The target is a cyclic nucleotide-binding domain-containing protein from Chloroflexota.

Target sequence: MINIEKTIGFLQKVPLFQGLKKRQLELLAKRFVEREYASGQEIVTQGQGGEGFFIIISGKAEALRQRSDGTHVVVNTFGPTDFFGELALLDDGLRTATVAAAEQTRCLVLTRWDFLGELQQDVDMSIAILQELAKRFRFALDTL

Starting minibinder: DSWEKLKEIYEEFADDFEEKLKRSDDDDKMDEAYREFDEMKKEYKKILKKYDEDGGPDEEELQEFAIEFIKEMIKLLRALMD

The predicted pose of the binder on its target:
């Protein structure tokens, strides 16, 4: 099991969590569980509901999008310290891409249910999340 | 205090979004985003009026408002980004 301090270190690099204090990151870090995936195994599947946010501890994963002609295109690659699914913590929509392990891959996983549970106990954490989302929204509006 | 911070975030967000709406052409994305935003504004006005009468939100009311605000912002971001 990866230790709490190392997990906090990963979380500090996640943009969604930039405004969180170390104590809040510690509370979130305690909710992560470690999962392992074999080469070729799908970690999340396009068109299915997703329940979490993933941080790569070791290995490599690829985001694949199925095109209308049935072929797959790699749209992103993830290695150690990379993450995916951060907005899945707050959104119950379907996954828009499959993420599959390209080799033996270990992840830390936080479920949406556990994350929302932490928000319900800490309004300051919710405020920090809102401030980060507002920055993203302003950036999105400027690019339109 | 937490309520004042939430109000500031909401009002800045609302001002930015309304300004964008004034400048946009007809767009299906903007129409959906406007409907979600309009619902959020209605709820905010009810909450604001209640607190003017009741001396402010309790902690559970703040938590509920903050989480619902997060959920609505994500819906709006998806409407703009998709």
């Amino acid at each position: 099991m990866i230790n709490i301090e190392k997990t906090i270190g990963f979380l500090q690099k996640v943009p969604l969590f930039q405004g969180l204090k170390k104590r809040q990151l510690e509370l979130l870090a305690k909710r992560f569980v470690e999962r392992e995936y074999a080469s070729g195994q799908e970690i999340v599947t396009q068109g299915q509901g997703g329940e979490g946010f993933f941080i790569i501890i070791s290995g490599k994963a690829e985001a694949l999008r199925q095109r209308s002609d049935g072929t797959h295109v790699v749209v992103n690659t993830f290695g150690p310290t990379d993450f995916f699914g951060e907005l899945a913590l707050l959104d119950d929509g379907l996954r828009t891409a499959t993420v599959a392990a390209a080799e033996q891959t270990r992840c830390l996983v936080l479920t949406r249910w556990d994350f929302l549970g932490e928000l319900q106990q800490d309004v300051d954490m919710s405020i920090a999340i809102l401030q980060e989302l507002a920055k993203r929204f302003r950036f999105a509006l400027d690019t339109l | 205090d937490s309520w004042e911070k939430l109000k500031e975030i909401y009002e800045e967000f609302a001002d930015d979004f309304e300004e964008k709406l004034k400048r946009s052409d007809d767009d299906d994305k903007m129409d959906e985003a406007y409907r979600e935003f309009d619902e959020m504004k209605k709820e905010y006005k009810k909450i604001l009026k209640k607190y003017d009468e009741d001396g402010g939100p309790d902690e559970e009311e703040l938590q509920e408002f903050a989480i619902e605000f997060i959920k609505e912002m994500i819906k709006l971001l998806r409407a703009l980004m998709d």

All structures and outcomes here are computed predictions, and none was measured in an assay.

In the starting design, binder Ser2 in helix 1 only grazes target Val123, Asp124 and Ile127, while binder Phe69 in helix 3 rests on target Leu130. What does S2R+F69R do?

Prediction: This mutant is predicted to be harmful. Arg2 forms a salt bridge with target Asp124 and packs against Ile127, but Arg69 finds no lasting partner. Replacing a ring with a charge beside hydrophobic Leu130 probably costs more than the bridge returns.

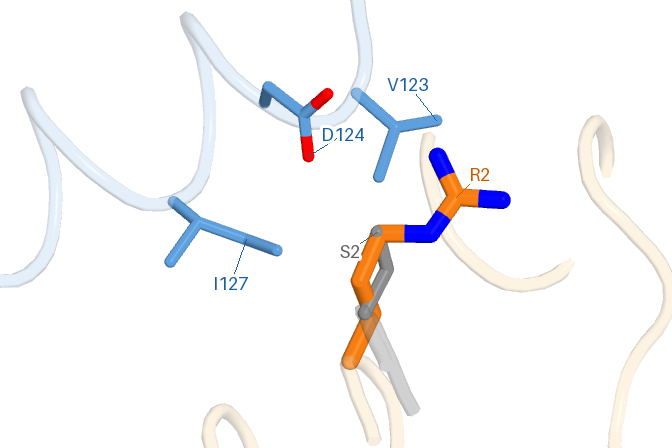
S2R is shown with target Val123, Asp124 and Ile127, the old side chain in gray, the new one in orange and target residues in blue. These views use one predicted model apiece and draw its polar contacts as dashes; some don't hold up in repeat predictions, and the text doesn't count them.

In binder helix 1, Ile9 packs against target Leu130 and Gln131, and Lys20 lies on target Leu141 and Leu144, hydrogen bonding to the Leu141 backbone. How does I9Q+K20R compare with the parent, the best design so far?

Prediction: The pair is predicted to be harmful. Gln9 trades its packing for a hydrogen bond to the target's Ile127 backbone. Arg20 bridges to target Asp142 but retains only the Leu141 packing. The new polar links seem not to repay the lost hydrophobic cover.

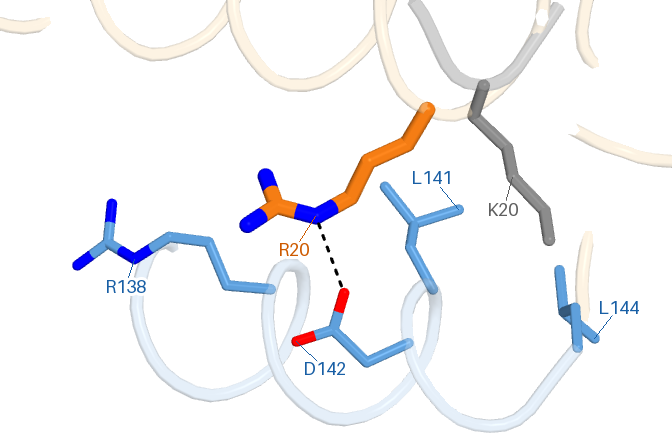
K20R is shown with target Arg138, Leu141, Asp142 and Leu144.

Binder Met73, in helix 3, touches target Leu130, Leu133 and Ala134. What if it changes along with Lys20, the binder's contact to Leu141 and Leu144, in K20F+M73L?

Prediction: The change is predicted to be harmless but no gain, so the parent stays. Phe20 covers both target leucines without the hydrogen bond, and Leu73 touches only Leu130. Hydrophobic substitutes appear adequate at both sites.

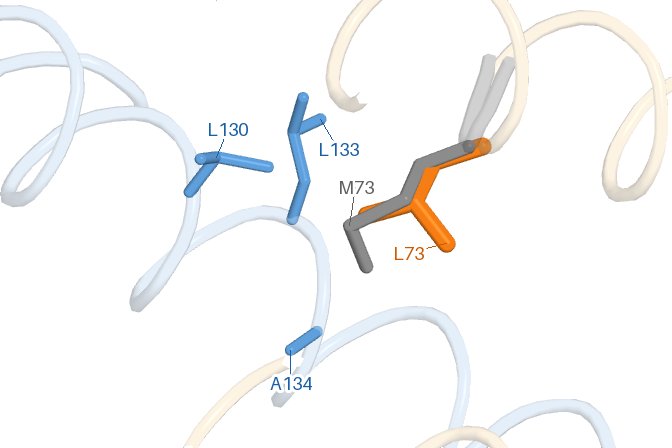
M73L is shown with target Leu130, Leu133 and Ala134.

Next to Met73, binder Ile74 contacts target Leu90, Asp91 and Leu133. What comes of two aromatic side chains here, M73W+I74Y?

Prediction: Together they are predicted to be harmful. Trp73 keeps the methionine's partners, while Tyr74 shifts to target Leu87 and Leu90. Binder Lys71 gains target Leu116, but Ile9 and Arg78 lose packing on target Leu130 and Asp91, respectively. The bulk may disturb how the helices sit.

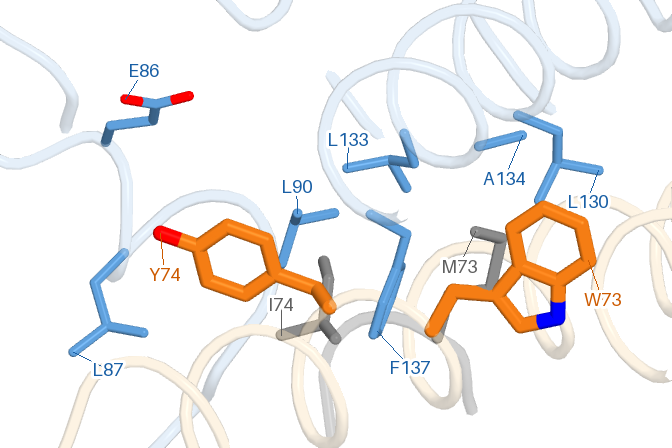
M73W+I74Y is shown with target Leu87, Leu90, Leu130, Leu133 and Ala134.

Binder Asp16 in helix 1 forms a salt bridge with target Arg138, and Ala66 in helix 3 skims target Val123, Ser126 and Leu130. How does D16K+A66F fare?

Prediction: It is predicted to be harmful. Lys16 lies against target Arg138 and Leu141 with no bridge. Phe66 packs on the alanine's neighbors and on target Ile127, which binder Leu6 loses. The ring may crowd the site, though the charge reversal could also contribute.

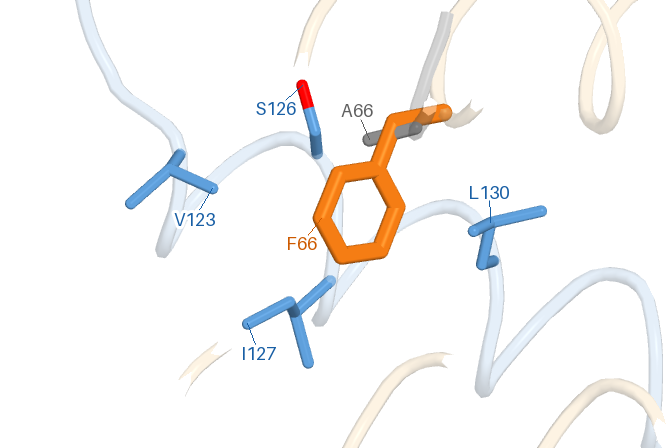
A66F is shown with target Val123, Ser126, Ile127 and Leu130.

Binder Ser2 and Leu62, the latter in helix 3, both barely reach the target around Val123. What is the effect of S2Y+L62W?

Prediction: This mutant is predicted to be very harmful. The binder has no reliable placement, so contacts cannot explain the result. Two large rings may simply not fit here.

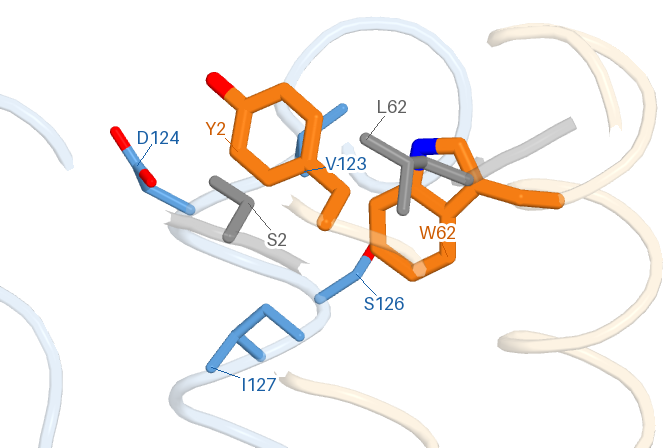
S2Y+L62W is shown with target Val123, Asp124, Ser126 and Ile127.

In helix 3, binder Gln63 leans on target Gln120 and Val123, while Asp16 still pairs with target Arg138. What about D16K+Q63N?

Prediction: The combination is predicted to be helpful and becomes the parent. Lys16 bridges to target Asp142. Asn63 keeps Val123 and hydrogen bonds to target Ser126 and the backbone of Leu119 and Gln120, so the shorter amide seems well placed. Since D16K also appeared in a losing mutant, its partner edit probably matters, but neither edit is isolated.

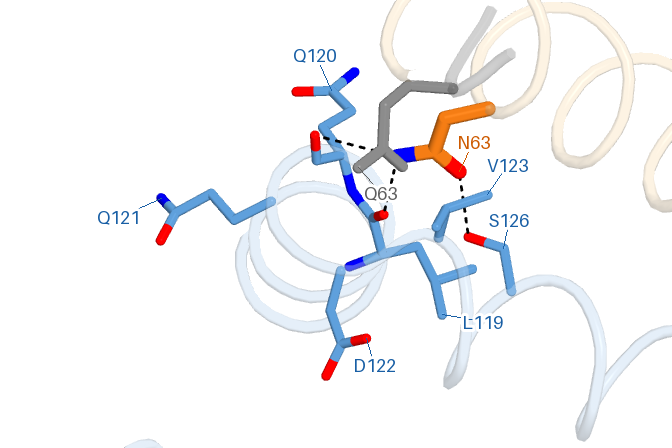
Q63N is shown with target Leu119, Gln120, Val123 and Ser126.

Binder Lys20 now both packs on target Leu141 and Leu144 and hydrogen bonds to their backbone, and Leu76 in helix 3 touches target Phe137. Where does K20D+L76V lead?

Prediction: The result is predicted to be harmful. Val76 still reaches Phe137, but Asp20 keeps only Leu141 packing and sits near the negative target Asp142. Repulsion and the lost hydrogen bonds are likely causes.

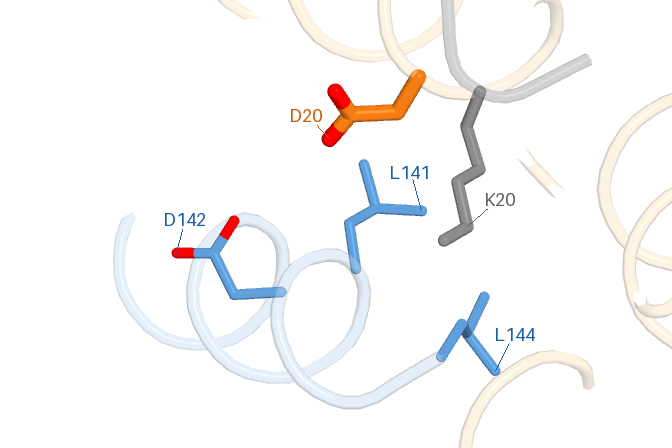
K20D is shown with target Leu141, Asp142 and Leu144.

Binder Ala66 just brushes target Ser126, and Ile70, one turn along helix 3, contacts target Leu90, Ser126, Ile129, Leu130 and Leu133. What happens with A66E+I70A?

Prediction: These edits are predicted to be severely harmful. Ala70 reaches only Leu90, and Glu66 presses against target Ser126, Ile127 and Leu130. The mutant likely hollows out the hydrophobic center while placing a charge beside it.

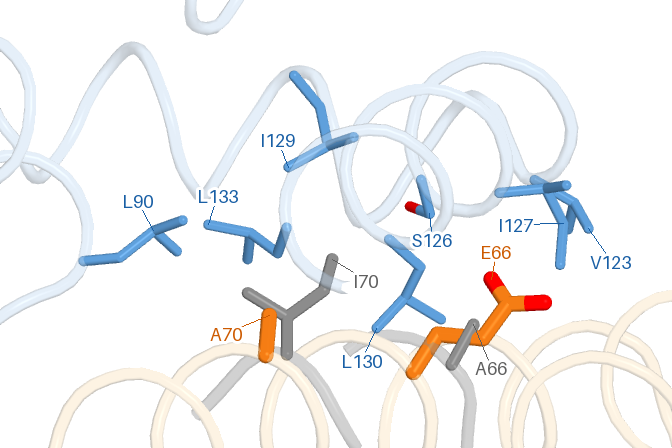
A66E+I70A is shown with target Leu90, Ser126, Ile127, Ile129, Leu130 and Leu133.

In this parent, binder Ser2 hydrogen bonds to target Asp124, and Leu77 in helix 3 lies on target Phe137. How does S2R+L77R do?

Prediction: The mutant is predicted to be helpful, and both edits carry forward. Arg2 bridges to Asp124 and packs on target Val123 and Ile127. Arg77 stays on Phe137, where its long side chain can plausibly replace leucine, although binder Ile70 and Leu80 lose some packing. The result suggests that F69R was the liability in the earlier S2R mutant.

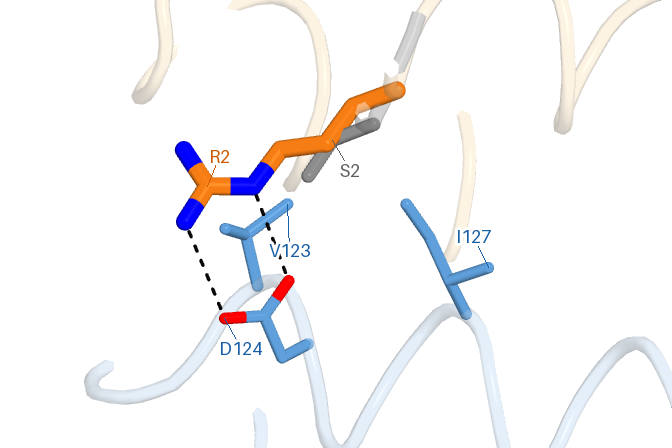
S2R is shown with target Val123, Asp124 and Ile127.

In helix 1, binder Leu6 hardly meets target Leu130, and Phe13 packs against target Phe137. What does L6I+F13L change?

Prediction: The swap is predicted to be harmless, with no advantage, and is not kept. Ile6 reaches target Ile127, Leu13 stays on Phe137, and binder Glu12 gains a bridge to target Arg138. Position 13 apparently does not require a ring.

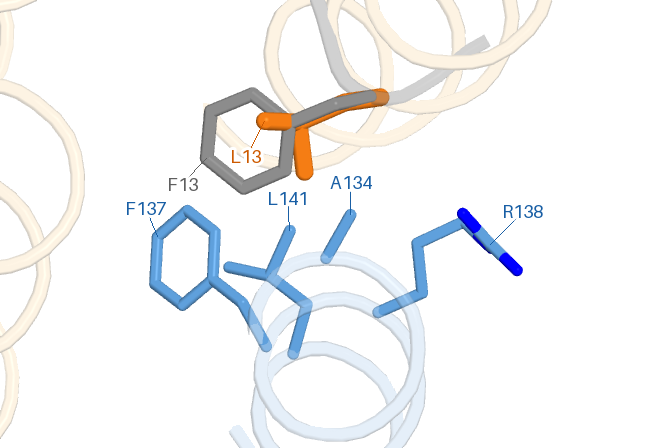
F13L is shown with target Ala134, Phe137, Arg138 and Leu141.

Binder Met73 now touches target Leu133, Ala134 and Phe137, and Ile74 touches target Leu90, Asp91 and Leu133. How does M73L+I74A compare?

Prediction: This pair is predicted to be helpful and gives the new parent. Leu73 keeps Leu133 and Ala134, and Ala74 keeps only Leu90. Binder Ile70 regains target Ser126, and Lys71 meets target Leu116. Less bulk may let helix 3 settle better, consistent with the setback from aromatics here. M73L brought no gain earlier, which points toward I74A, though that was in another parent and alongside K20F.

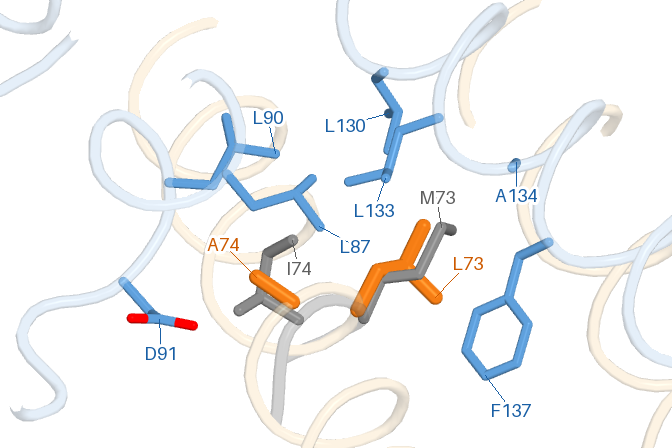
M73L+I74A is shown with target Leu90, Asp91, Leu130, Leu133, Ala134 and Phe137.

Binder Glu12 in helix 1 bridges to target Arg138, and Leu80 in helix 3 covers target Phe137 and Leu144. What follows from E12K+L80V?

Prediction: The edits are predicted to be neutral, leaving the parent in place. Lys12 still lies along Arg138 despite the like charge, and Val80 keeps only Phe137. The contacts look poorer and do not explain the tie.

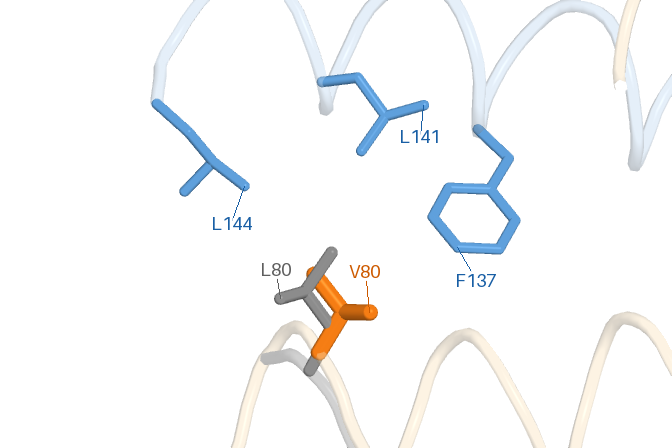
L80V is shown with target Phe137, Leu141 and Leu144.

Binder Lys20 now touches only target Leu141, with Leu80 still on target Phe137 and Leu144. What is the outcome of K20F+L80V?

Prediction: The mutant is predicted to be harmless yet no better, and is set aside. Phe20 spans Leu141 and Leu144, which Val80 scarcely reaches, and binder Phe17 picks up Phe137. Neighboring side chains seem able to share this patch.

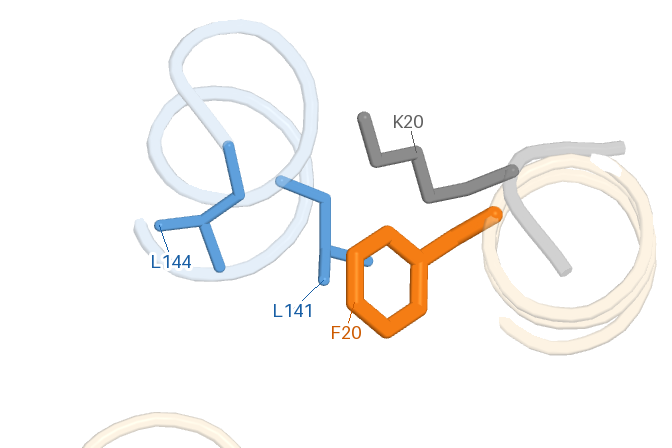
K20F is shown with target Leu141 and Leu144.

Binder Leu73 sits on target Leu133 and Ala134, and Met81, at the end of helix 3, on target Phe137, Ala140 and Leu144. What does L73P+M81K do?

Prediction: The change is predicted to be strongly harmful. Pro73 touches only Phe137, Lys81 has no stable contact, and binder Lys71, Ala74 and Leu76 all lose packing. Proline probably distorts the helix, while lysine abandons a hydrophobic patch.

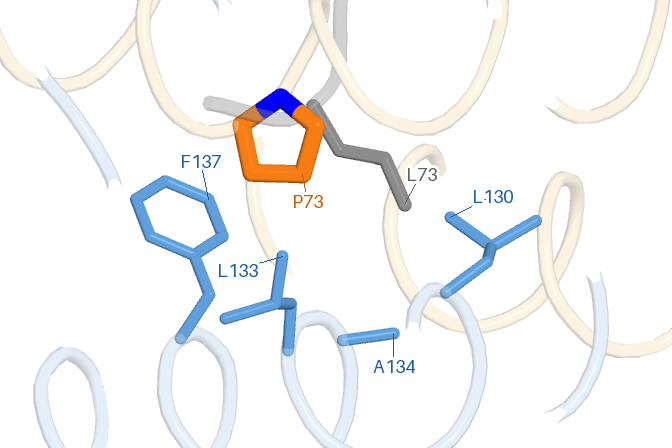
L73P is shown with target Leu130, Leu133, Ala134 and Phe137.

In helix 3, binder Ile67 packs against target Leu119 and Gln120, and Ile70 against target Ser126, Ile129 and Leu130. How does I67L+I70F fare?

Prediction: It is predicted to be very harmful. Leu67 keeps the same partners, but Phe70 shifts to target Leu90, Ile129 and Leu133. Target Leu130 loses both this residue and binder Ile9. With Ala70 also part of a large setback, the site seems selective for size and shape, though neither edit was tried alone.

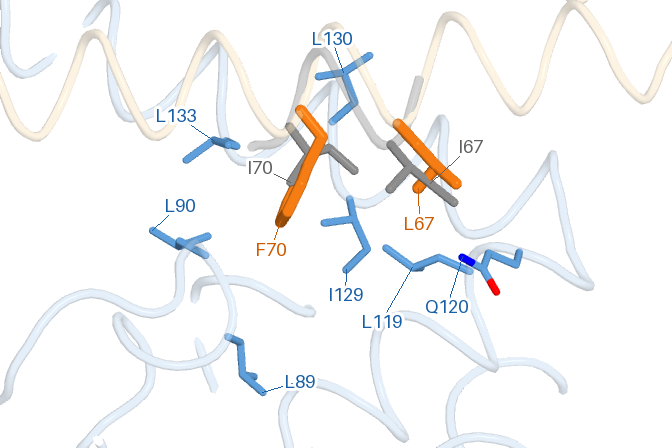
I67L+I70F is shown with target Leu90, Leu119, Gln120, Ile129, Leu130 and Leu133.

The best design carries S2R+D16K+Q63N+M73L+I74A+L77R. It is predicted to be far better than the start, with a confidently modelled interface.

Final sequence: DRWEKLKEIYEEFADKFEEKLKRSDDDDKMDEAYREFDEMKKEYKKILKKYDEDGGPDEEELNEFAIEFIKELAKLRRALMD

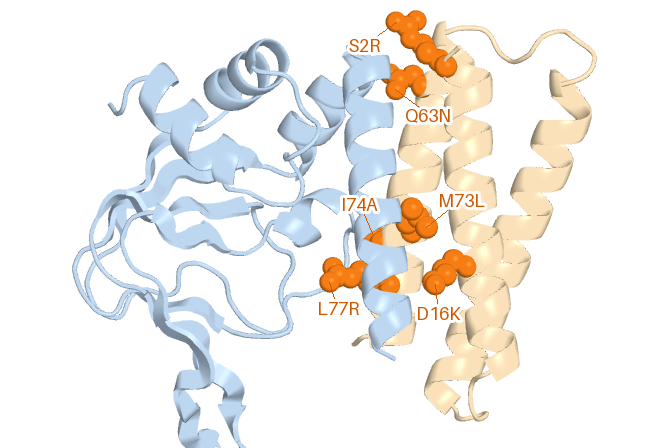
The final complex is shown with the target in pale blue, the binder in pale orange and the side chains that differ from the start as orange spheres.

The predictions favor a binder that covers the target's hydrophobic helical face from Ile127 to Leu144 with well-fitted side chains. At the center, they favor binder Ile70 against target Ile129 and Leu130, with hydrophobic Ile9 and Phe69 also on Leu130. Nearby, they favor leucine at 73, small residues at 66 and 74, and Met81 over target Phe137, Ala140 and Leu144. Around this core, they favor binder Asn63 hydrogen bonding to target Leu119, Gln120 and Ser126, Arg2 and Lys16 pairing with target Asp124 and Asp142, and Arg77 lying on target Phe137. Binder positions 6, 12, 13 and 80 look more tolerant, and 20 accepts lysine or phenylalanine.

Edits were made in pairs, so individual blame remains an inference. Even so, the predictions argue against charges at binder positions 66, 69 and 81, an acid at 20, proline within helix 3, a much smaller side chain at 70, and added aromatic bulk at 2 and 62 together, at 66, at 70, or at 73 and 74 together.